# Side-chain changes in a minibinder against the LexA repressor

The target was the SOS-response transcriptional repressor LexA from Geopsychrobacteraceae.

Target sequence: MTVFAQKLKKVREESALSQKAFAEKLGIGPVSMNRLEKGNQSPDVHVLVGLRTLFGVDLNWLLNDNAAPESAIKPSIPVYDASQLNLPEDQRQRSTVLDIPAVEGDYAYRVKDEAMLPQVRQGDFVVVQQHQPVLGDLLLCLTETGLVQVRRLSRVNNQMVLAADNPIYDQIVPAENRTVLGKILRVVRTFEV

Starting binder sequence: SQREIDQRELNHYNAMVSSLEKQIQEIKEDGGNEKAPYFKSLVRRKEWAKEMAEGVKEKLEAQ

The predicted pose of the binder on its target:
């Protein structure tokens, strides 16, 4: 089995998909998929494009025959815009991917406001996990109009509330009055120089 | 109203559960890799959404 075929099989297995389901997403037949994974067929451009766009695969890593399969695998997570976060997950379309190593997050969102200054700035990516939060966590939540917000889970007068860290934002909302999308594990910031 | 807010939240969590269950079943029916971290994440997310939905449902029934 070639290094390419080993890497391809690992990509498919990590996606949880069978050869059949993976092939359907790539728009190829099950025989071609099996031959690719056995190293008996080279990928064409359509397969490579599909791996990049549908599965977030780093093609430089995938096509490097000199790299061991385990040494350069970098999982990526989908980034969703606010409109997509209002949809059920099976209907969402990613806007891009965020390449981060060995991550436990489910997706990322690019923050649009300044409510969580100073720690979270407009333009930061927040990595979200759909898991039960604890007091003090940052949460991704939806307003009743579908706006996406990052707020801190706090307790005020024995009531769980969502509050902004930025003191200019003084609205406090009962936590039960927002749909919680998940807790934030990490903030990712990039700089242009 | 609070009842309208709670119903909207319940609808959202129920939609999450349905979406995640569909994805889980498709992987199972196609013989996919149930040991994959992605599959385990689907199960974790479904169970969390179910707990959230049940909590909202209890609030609605108490009103």
């Amino acid at each position: 089995m070639t290094v390419f075929a080993q890497k391809l099989k690992k990509v498919r297995e990590e996606s949880a998909l069978s050869q059949k389901a993976f092939a359907e997403k790539l728009g190829i037949g099950p025989v071609s998929m099996n031959r690719l994974e056995k190293g008996n067929q080279s990928p064409d451009v359509h397969v490579l494009v599909g791996l990049r766009t549908l599965f977030g695969v780093d093609l430089n890593w995938l096509l490097n025959d000199n790299a061991a399969p385990e040494s350069a695998i970098k999982p990526s997570i989908p980034v969703y815009d606010a409109s997509q976060l209002n949809l059920p997950e099976d209907q969402r379309q990613r806007s891009t991917v965020l390449d981060i190593p060995a991550v436990e997050g489910d997706y990322a969102y690019r923050v649009k406001d300044e409510a969580m200054l100073p720690q979270v700035r407009q333009g930061d990516f927040v990595v979200v996990q759909q898991h039960q939060p604890v007091l003090g966590d940052l949460l991704l939540c939806l307003t009743e109009t579908g706006l996406v917000q990052v707020r801190r889970l706090s307790r005020v007068n024995n009531q769980m509330v969502l509050a902004a860290d930025n003191p200019i934002y003084d609205q406090i909302v009962p936590a039960e009055n927002r749909t919680v999308l998940g807790k934030i594990l990490r903030v990712v910031r990039t700089f242009e120089v | 109203s609070q009842r309208e807010i709670d119903q909207r939240e319940l609808n959202h969590y129920n939609a999450m559960v349905s979406s995640l269950e569909k994805q889980i079943q498709e992987i199972k029916e196609d013989g996919g890799n149930e040991k994959a971290p992605y599959f385990k994440s689907l199960v974790r997310r479904k169970e969390w959404a179910k707990e959230m939905a049940e909590g909202v449902k209890e609030k609605l029934e108490a009103q």

All structures and changes in binding described here were predicted by computer, and none was measured in the laboratory.

1. The starting design served as the first reference, the best design so far against which a round was compared. The changes were Gln23Arg in the binder's first helix and Arg45Tyr in its second. Gln23 had rested against the target's Asp90, while Arg45 had formed salt bridges with the target's Glu89 and Asp106 and packed against its Gln130. The pair was predicted to be strongly deleterious and was dropped. No reliable binding pose emerged. Tyrosine cannot supply a positive charge between acidic side chains, which may explain the result, although Arg23 could also have contributed.

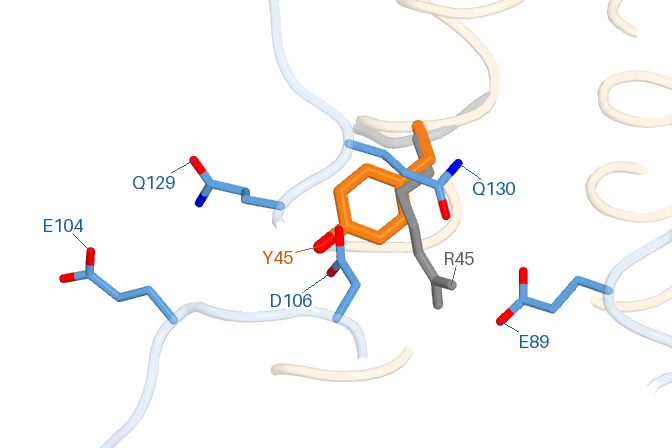
Arg45Tyr overlaid on the reference pose near the target's Glu89, Asp106 and Gln130, with the old side chain in gray, the new one in orange and target residues in blue. Here and below, any dashes link polar atoms that lie close in one sampled model; some don't hold up in repeat predictions, and the text doesn't count them.

2. His12Lys and Tyr13Leu altered neighbors in the first helix. His12 had lain against the target's Thr179 and Leu181, and Tyr13 had packed on Thr179 while hydrogen bonding to the backbone of Val180. The calculation heavily disfavored this variant, and the reference stood. The binder could not be placed with confidence. Leucine has no hydroxyl to offer the target's strand, and lysine brings a charge close to nonpolar Leu181, so either change might have been responsible.

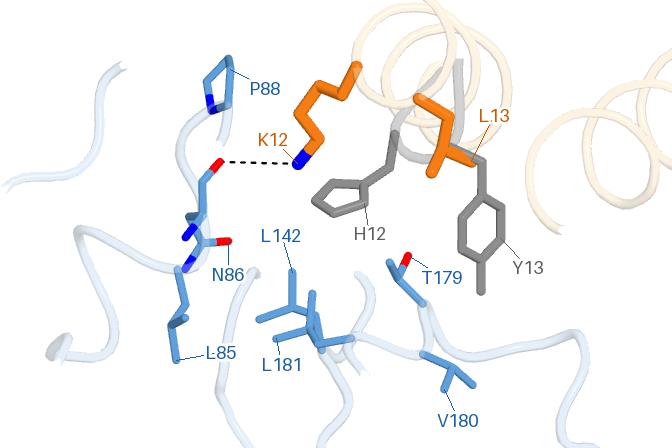
His12Lys and Tyr13Leu near the target's Thr179, Val180 and Leu181.

3. Glu9Ala and Leu20Trp also lay in the first helix. Glu9 had hydrogen bonded to the backbone of the target's Arg178 and packed against Arg178 and Thr179, whereas Leu20 had only grazed the target's Glu89. This combination came out ahead in the prediction and became the reference. Ala9 kept just a light touch on Thr179, but Trp20 hydrogen bonded to Glu89 and packed against both Glu89 and Gln130. The binder's Met16 also settled against the target's Pro88. The large indole ring, with its NH donor, probably gained more than the shortening of residue 9 gave up.

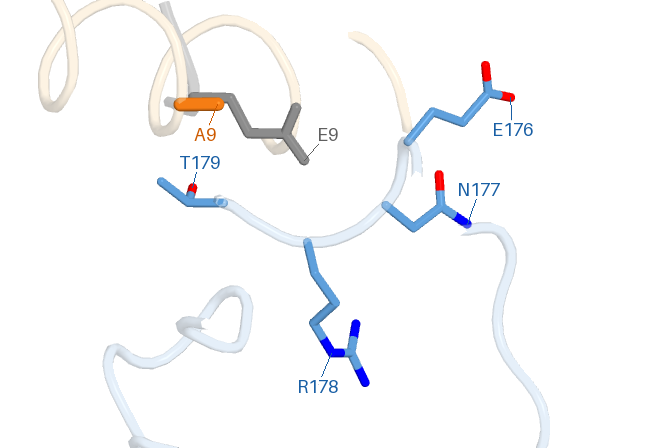
Glu9Ala beside the target's Arg178 and Thr179.

4. Met16Leu and Ser19Val changed the middle of the first helix. Met16 had packed on the target's Pro88, and Ser19 had hydrogen bonded to both the side chain and backbone of Asp90 in the same target loop. The changes were expected to hurt considerably and were discarded. Leu16 merely brushed the target's Glu89 and Arg92, while Val19 lay against Asp90 without hydrogen bonding. This loop seemed better served by a hydroxyl for its aspartate and a flexible, unbranched side chain for its proline.

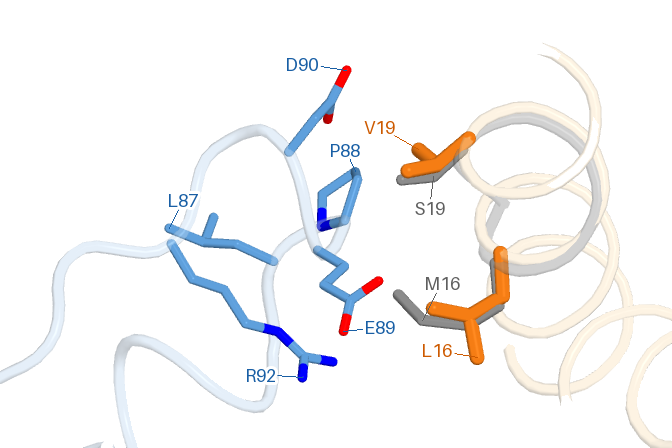
Met16Leu and Ser19Val along the target's loop from Leu87 to Arg92.

5. Arg45Tyr was next paired with Lys59His, near the end of the second helix. Arg45 had bridged the target's Glu89 and Asp106, and Lys59 had made a salt bridge with the target's Glu176 and a hydrogen bond to its backbone. The variant fell far behind in the prediction and was set aside. It had no dependable pose. Both changes removed positive charge facing acidic residues, and the resemblance to round 1 cast suspicion on Arg45Tyr without isolating it.

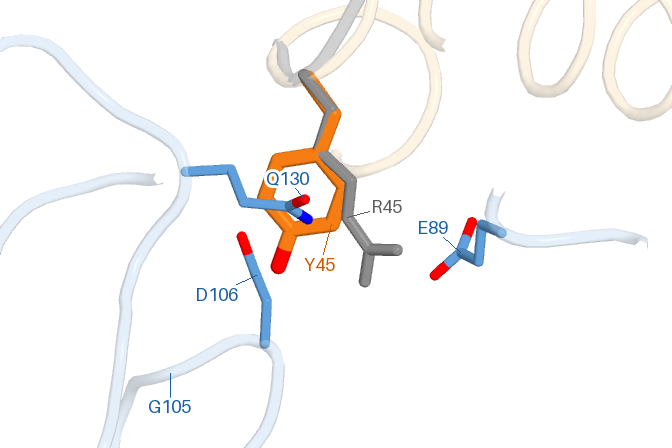
Arg45Tyr superimposed on the reference pose among the target's Glu89, Asp106 and Gln130.

6. Ala36Gln fell in the loop between the binder's helices and Arg44Glu in the second helix. Ala36 had sat against the target's Glu14 and Ala16. Arg44 had formed a salt bridge with the target's Asp106, packed on Gln129 and hydrogen bonded to the backbone of Gln130. The calculation disfavored the pair, leaving the reference unchanged. Gln36 gained a hydrogen bond to the backbone of the target's Glu13, but the binder's Asn33 lost its own bond there, and Glu44 scarcely reached the target's His131. Reversing the charge near Asp106 plausibly outweighed the gains, which included a salt bridge from the binder's Glu26 to the target's Lys25.

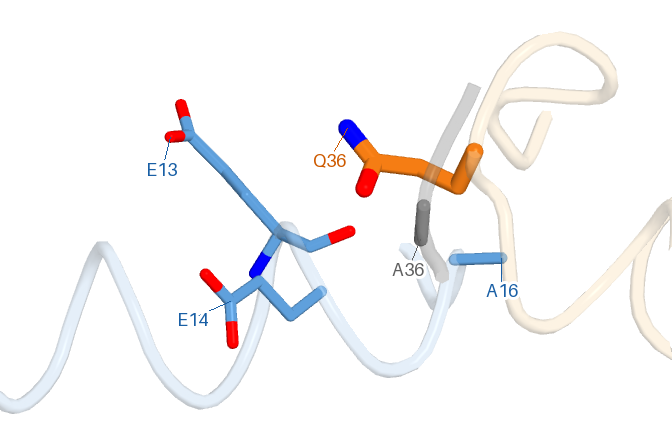
Ala36Gln next to the target's Glu13, Glu14 and Ala16.

7. Tyr13Leu was combined with Tyr38Asp, early in the second helix. Tyr13 had engaged the target's Thr179 and Val180, and Tyr38 had packed against the target's Ser15. A large deleterious effect was predicted, and neither change was kept. The position of the binder became uncertain, as it had with Leu13 in round 2. Loss of the Tyr13 hydrogen bond was a possible common cause, though Asp38 also placed a negative charge near the target's Glu14 and Glu89.

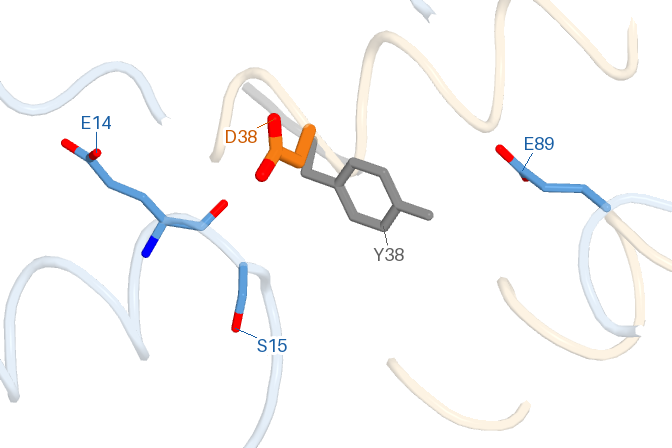
Tyr38Asp laid onto the reference pose near the target's Glu14, Ser15 and Glu89.

8. Pro37Phe, Tyr38Leu and Lys59Arg all lay in the second helix. Pro37 had made slight contact with the target's Glu14, Tyr38 had packed on Ser15, and Lys59 had paired with Glu176. Together the changes were predicted to be beneficial, and all three entered the reference. Phe37 lightly touched the target's Val103, Leu38 still covered Ser15, and Arg59 packed on Glu176 without the former salt bridge or hydrogen bond. Elsewhere, the binder's Ser41 gained a hydrogen bond to the target's Asp106, and its Gln2 switched its hydrogen bond from Asn177 to the Glu176 backbone. The contacts did not clearly explain the gain.

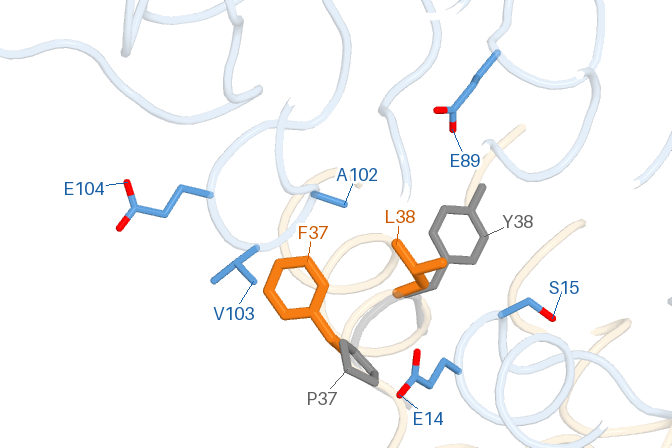
Pro37Phe and Tyr38Leu near the target's Glu14, Ser15, Ala102 and Val103.

9. Trp20Phe and Phe37Glu revisited two adopted changes. Trp20 had hydrogen bonded to the target's Glu89 and packed on Gln130, while Phe37 had grazed Val103. This variant came out behind in the prediction and was not retained. The binder shifted: Phe20 stayed against Gln130 without the hydrogen bond, Glu37 found no stable partner, and Met16 left the target's Pro88, although His12 reached the target's Asn86 and Leu87. The indole NH may have helped to fix the pose, but the new charge at position 37 could also have disturbed it.

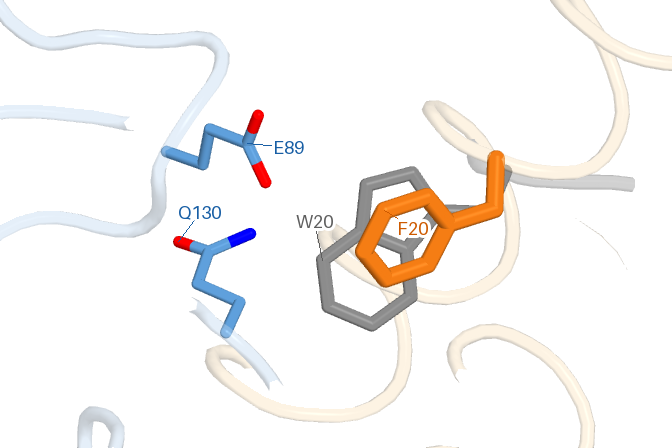
Trp20Phe beside the target's Glu89 and Gln130.

10. Gln2Leu, at the start of the first helix, accompanied Arg44Val. Gln2 had hydrogen bonded to the backbone of the target's Glu176, and Arg44 had engaged Asp106 and the stretch from Gln129 to His131. The two were expected to hurt, so the reference remained. Leu2 and Val44 made only glancing contact with the target's Asn177 and His131, respectively, and the binder's Ser41 lost its bond to Asp106. Like glutamate in round 6, valine presumably lacked the reach and positive charge that suited position 44.

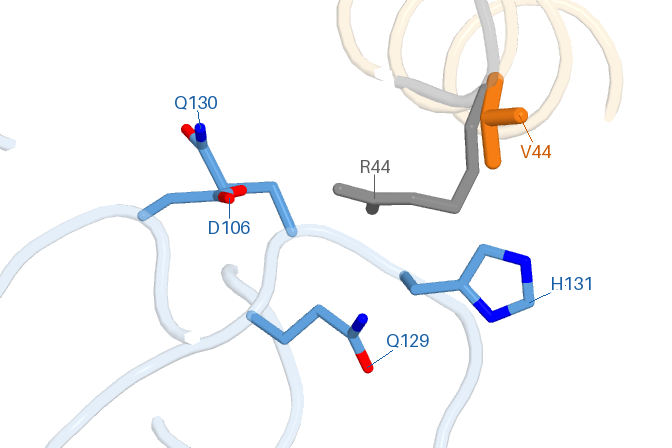
Arg44Val near the target's Asp106, Gln129, Gln130 and His131.

11. Arg8Asn and His12Leu lay one turn apart in the first helix. Arg8 had been in marginal contact with the target's Glu144, and His12 had packed on Thr179 and Leu181. The calculation favored the pair, which was carried into a new reference. Asn8 made no lasting contact, while Leu12 packed against the target's Asn86 and Leu87. The binder's Ala15 now met Pro88, and its Glu51 and Met52 took over contacts with the target's Gln132 and Val180 from Trp48. A nonpolar residue at position 12 probably fitted this largely hydrophobic surface better, though its effect was not separated from that of Asn8.

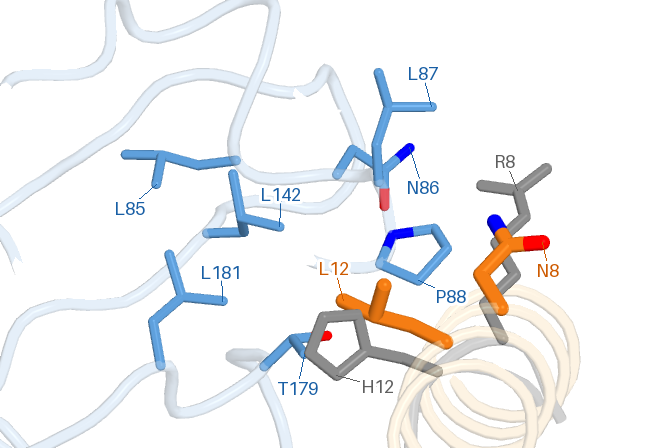
Arg8Asn and His12Leu near the target's Asn86, Leu87, Thr179 and Leu181.

12. Leu12Lys, Trp20Leu and Arg45Glu were made together. Leu12 had packed on the target's Asn86 and Leu87. Trp20 had hydrogen bonded to Glu89 and Arg45 had formed a salt bridge with it, and both had lain against Gln130. The set was predicted to be severely deleterious and was rejected. No convincing complex was obtained. Lys12 introduced charge at a nonpolar patch, Leu20 gave up the indole, and Glu45 likely repelled Glu89 and Asp106, but the share of each was unknown.

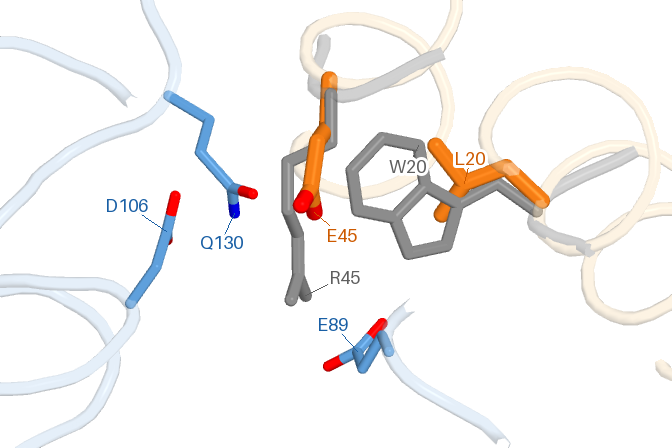
Trp20Leu and Arg45Glu overlaid on the reference pose near the target's Glu89, Asp106 and Gln130.

13. Ile5Gly in the first helix was joined by Phe39Tyr in the second. Ile5 had packed against the target's Glu144 and Asn177, whereas Phe39 had hardly touched the target's Ala16. The prediction put this variant well behind, and it was abandoned. Its pose could not be established. Glycine removes the packing side chain and tends to destabilize helices, making it the likelier cause, although the added hydroxyl of Tyr39 could not be excluded.

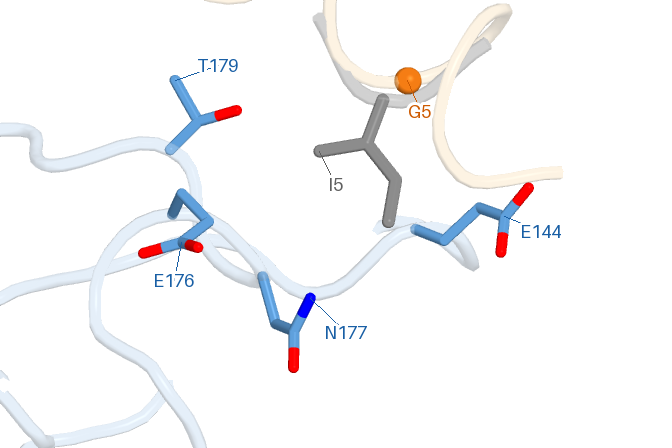
Ile5Gly superimposed on the reference pose near the target's Glu144 and Asn177.

14. Asp6Lys lay in the first helix and Asn33Gln in the connecting loop. Asp6 had only skimmed the target's Glu176. Asn33 had packed on the target's Glu13 and Ala16, hydrogen bonded to the Glu13 backbone, and made a backbone-to-backbone bond with Ala16. The variant was strongly disfavored by the calculation, and the reference was kept. Lys6 remained peripheral and Gln33 held no consistent contact. The binder's Arg59 gained a salt bridge with Glu176, but its Tyr13 stopped packing on Thr179. One extra methylene may have been enough to spoil the loop's close fit.

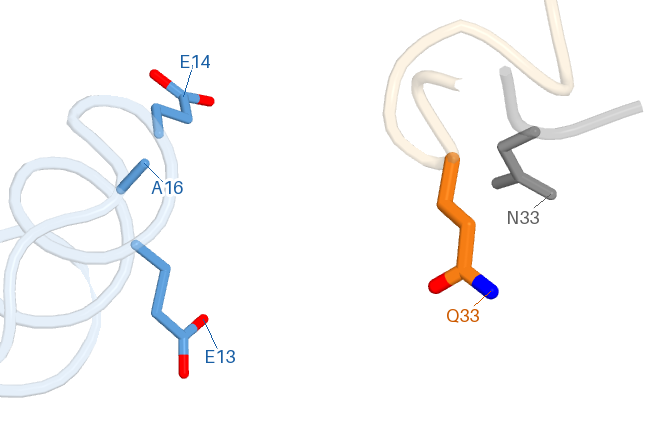
Asn33Gln beside the target's Glu13, Glu14 and Ala16.

15. Asn33Lys was tested with Met52Tyr in the second helix. Asn33 had held the binder's loop against the target's Glu13 and Ala16, and Met52 had packed on the target's Val180. These changes were expected to hurt greatly and were not adopted. The prediction gave no trustworthy pose. A longer residue at position 33 again appeared poorly suited, even one with a charge complementary to nearby glutamates, but the rigid ring of Tyr52 might also have crowded Val180.

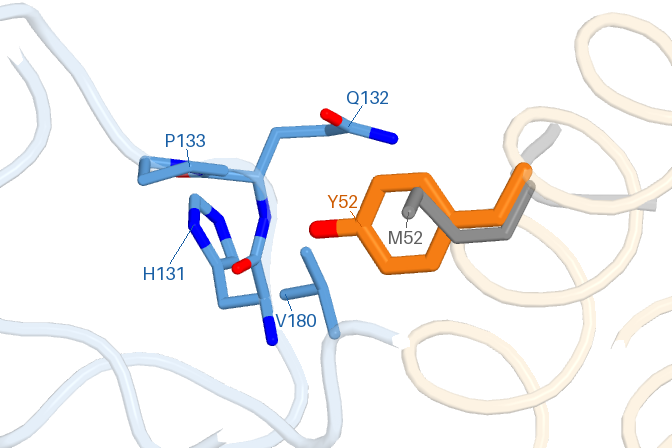
Met52Tyr laid onto the reference pose near the target's Gln132 and Val180.

The best design was the reference from round 11. It carried Arg8Asn, Glu9Ala, His12Leu, Leu20Trp, Pro37Phe, Tyr38Leu and Lys59Arg, and it came out far ahead of the start in the prediction, with a confidently modelled interface.

Final binder sequence: SQREIDQNALNLYNAMVSSWEKQIQEIKEDGGNEKAFLFKSLVRRKEWAKEMAEGVKERLEAQ

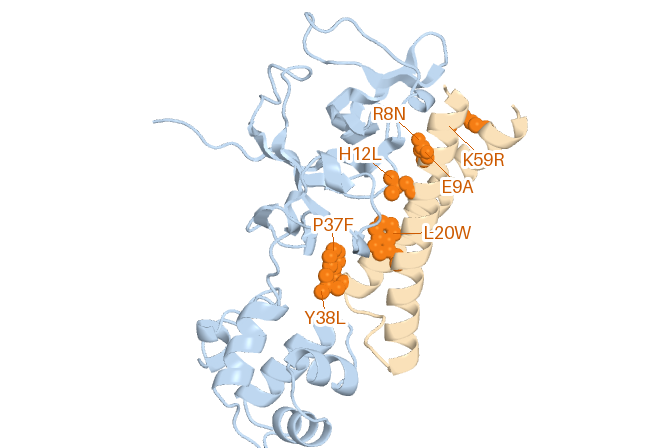
The final complex, with the target in pale blue, the binder in pale orange and side chains that differ from the start as orange spheres.

Because changes were always made in groups, the preferences of single positions remain inferences. The predictions favored meeting the target's acidic Glu89, Asp90 and Asp106 with positive charges and hydrogen-bond donors, supplied by the binder's Arg44, Arg45, Trp20 and Ser19. They favored nonpolar binder residues, Leu12, Ala15 and Met16, along the target's loop from Asn86 to Pro88. At the target's strand from Thr179 to Leu181, the best design used Tyr13 for a backbone hydrogen bond and Trp48 and Met52 for packing, with Ile5 against Glu144 and Asn177 nearby. Near the target's Glu13 to Ala16, the short amide of the binder's Asn33 was preferred, and Leu38 sufficed to cover Ser15. The calculations disfavored variants that replaced either of the binder's arginines at 44 and 45, removed the donors at 13, 19 or 20, lengthened residue 33, or placed lysine at 12, glycine at 5 or an acidic residue at 37 or 38.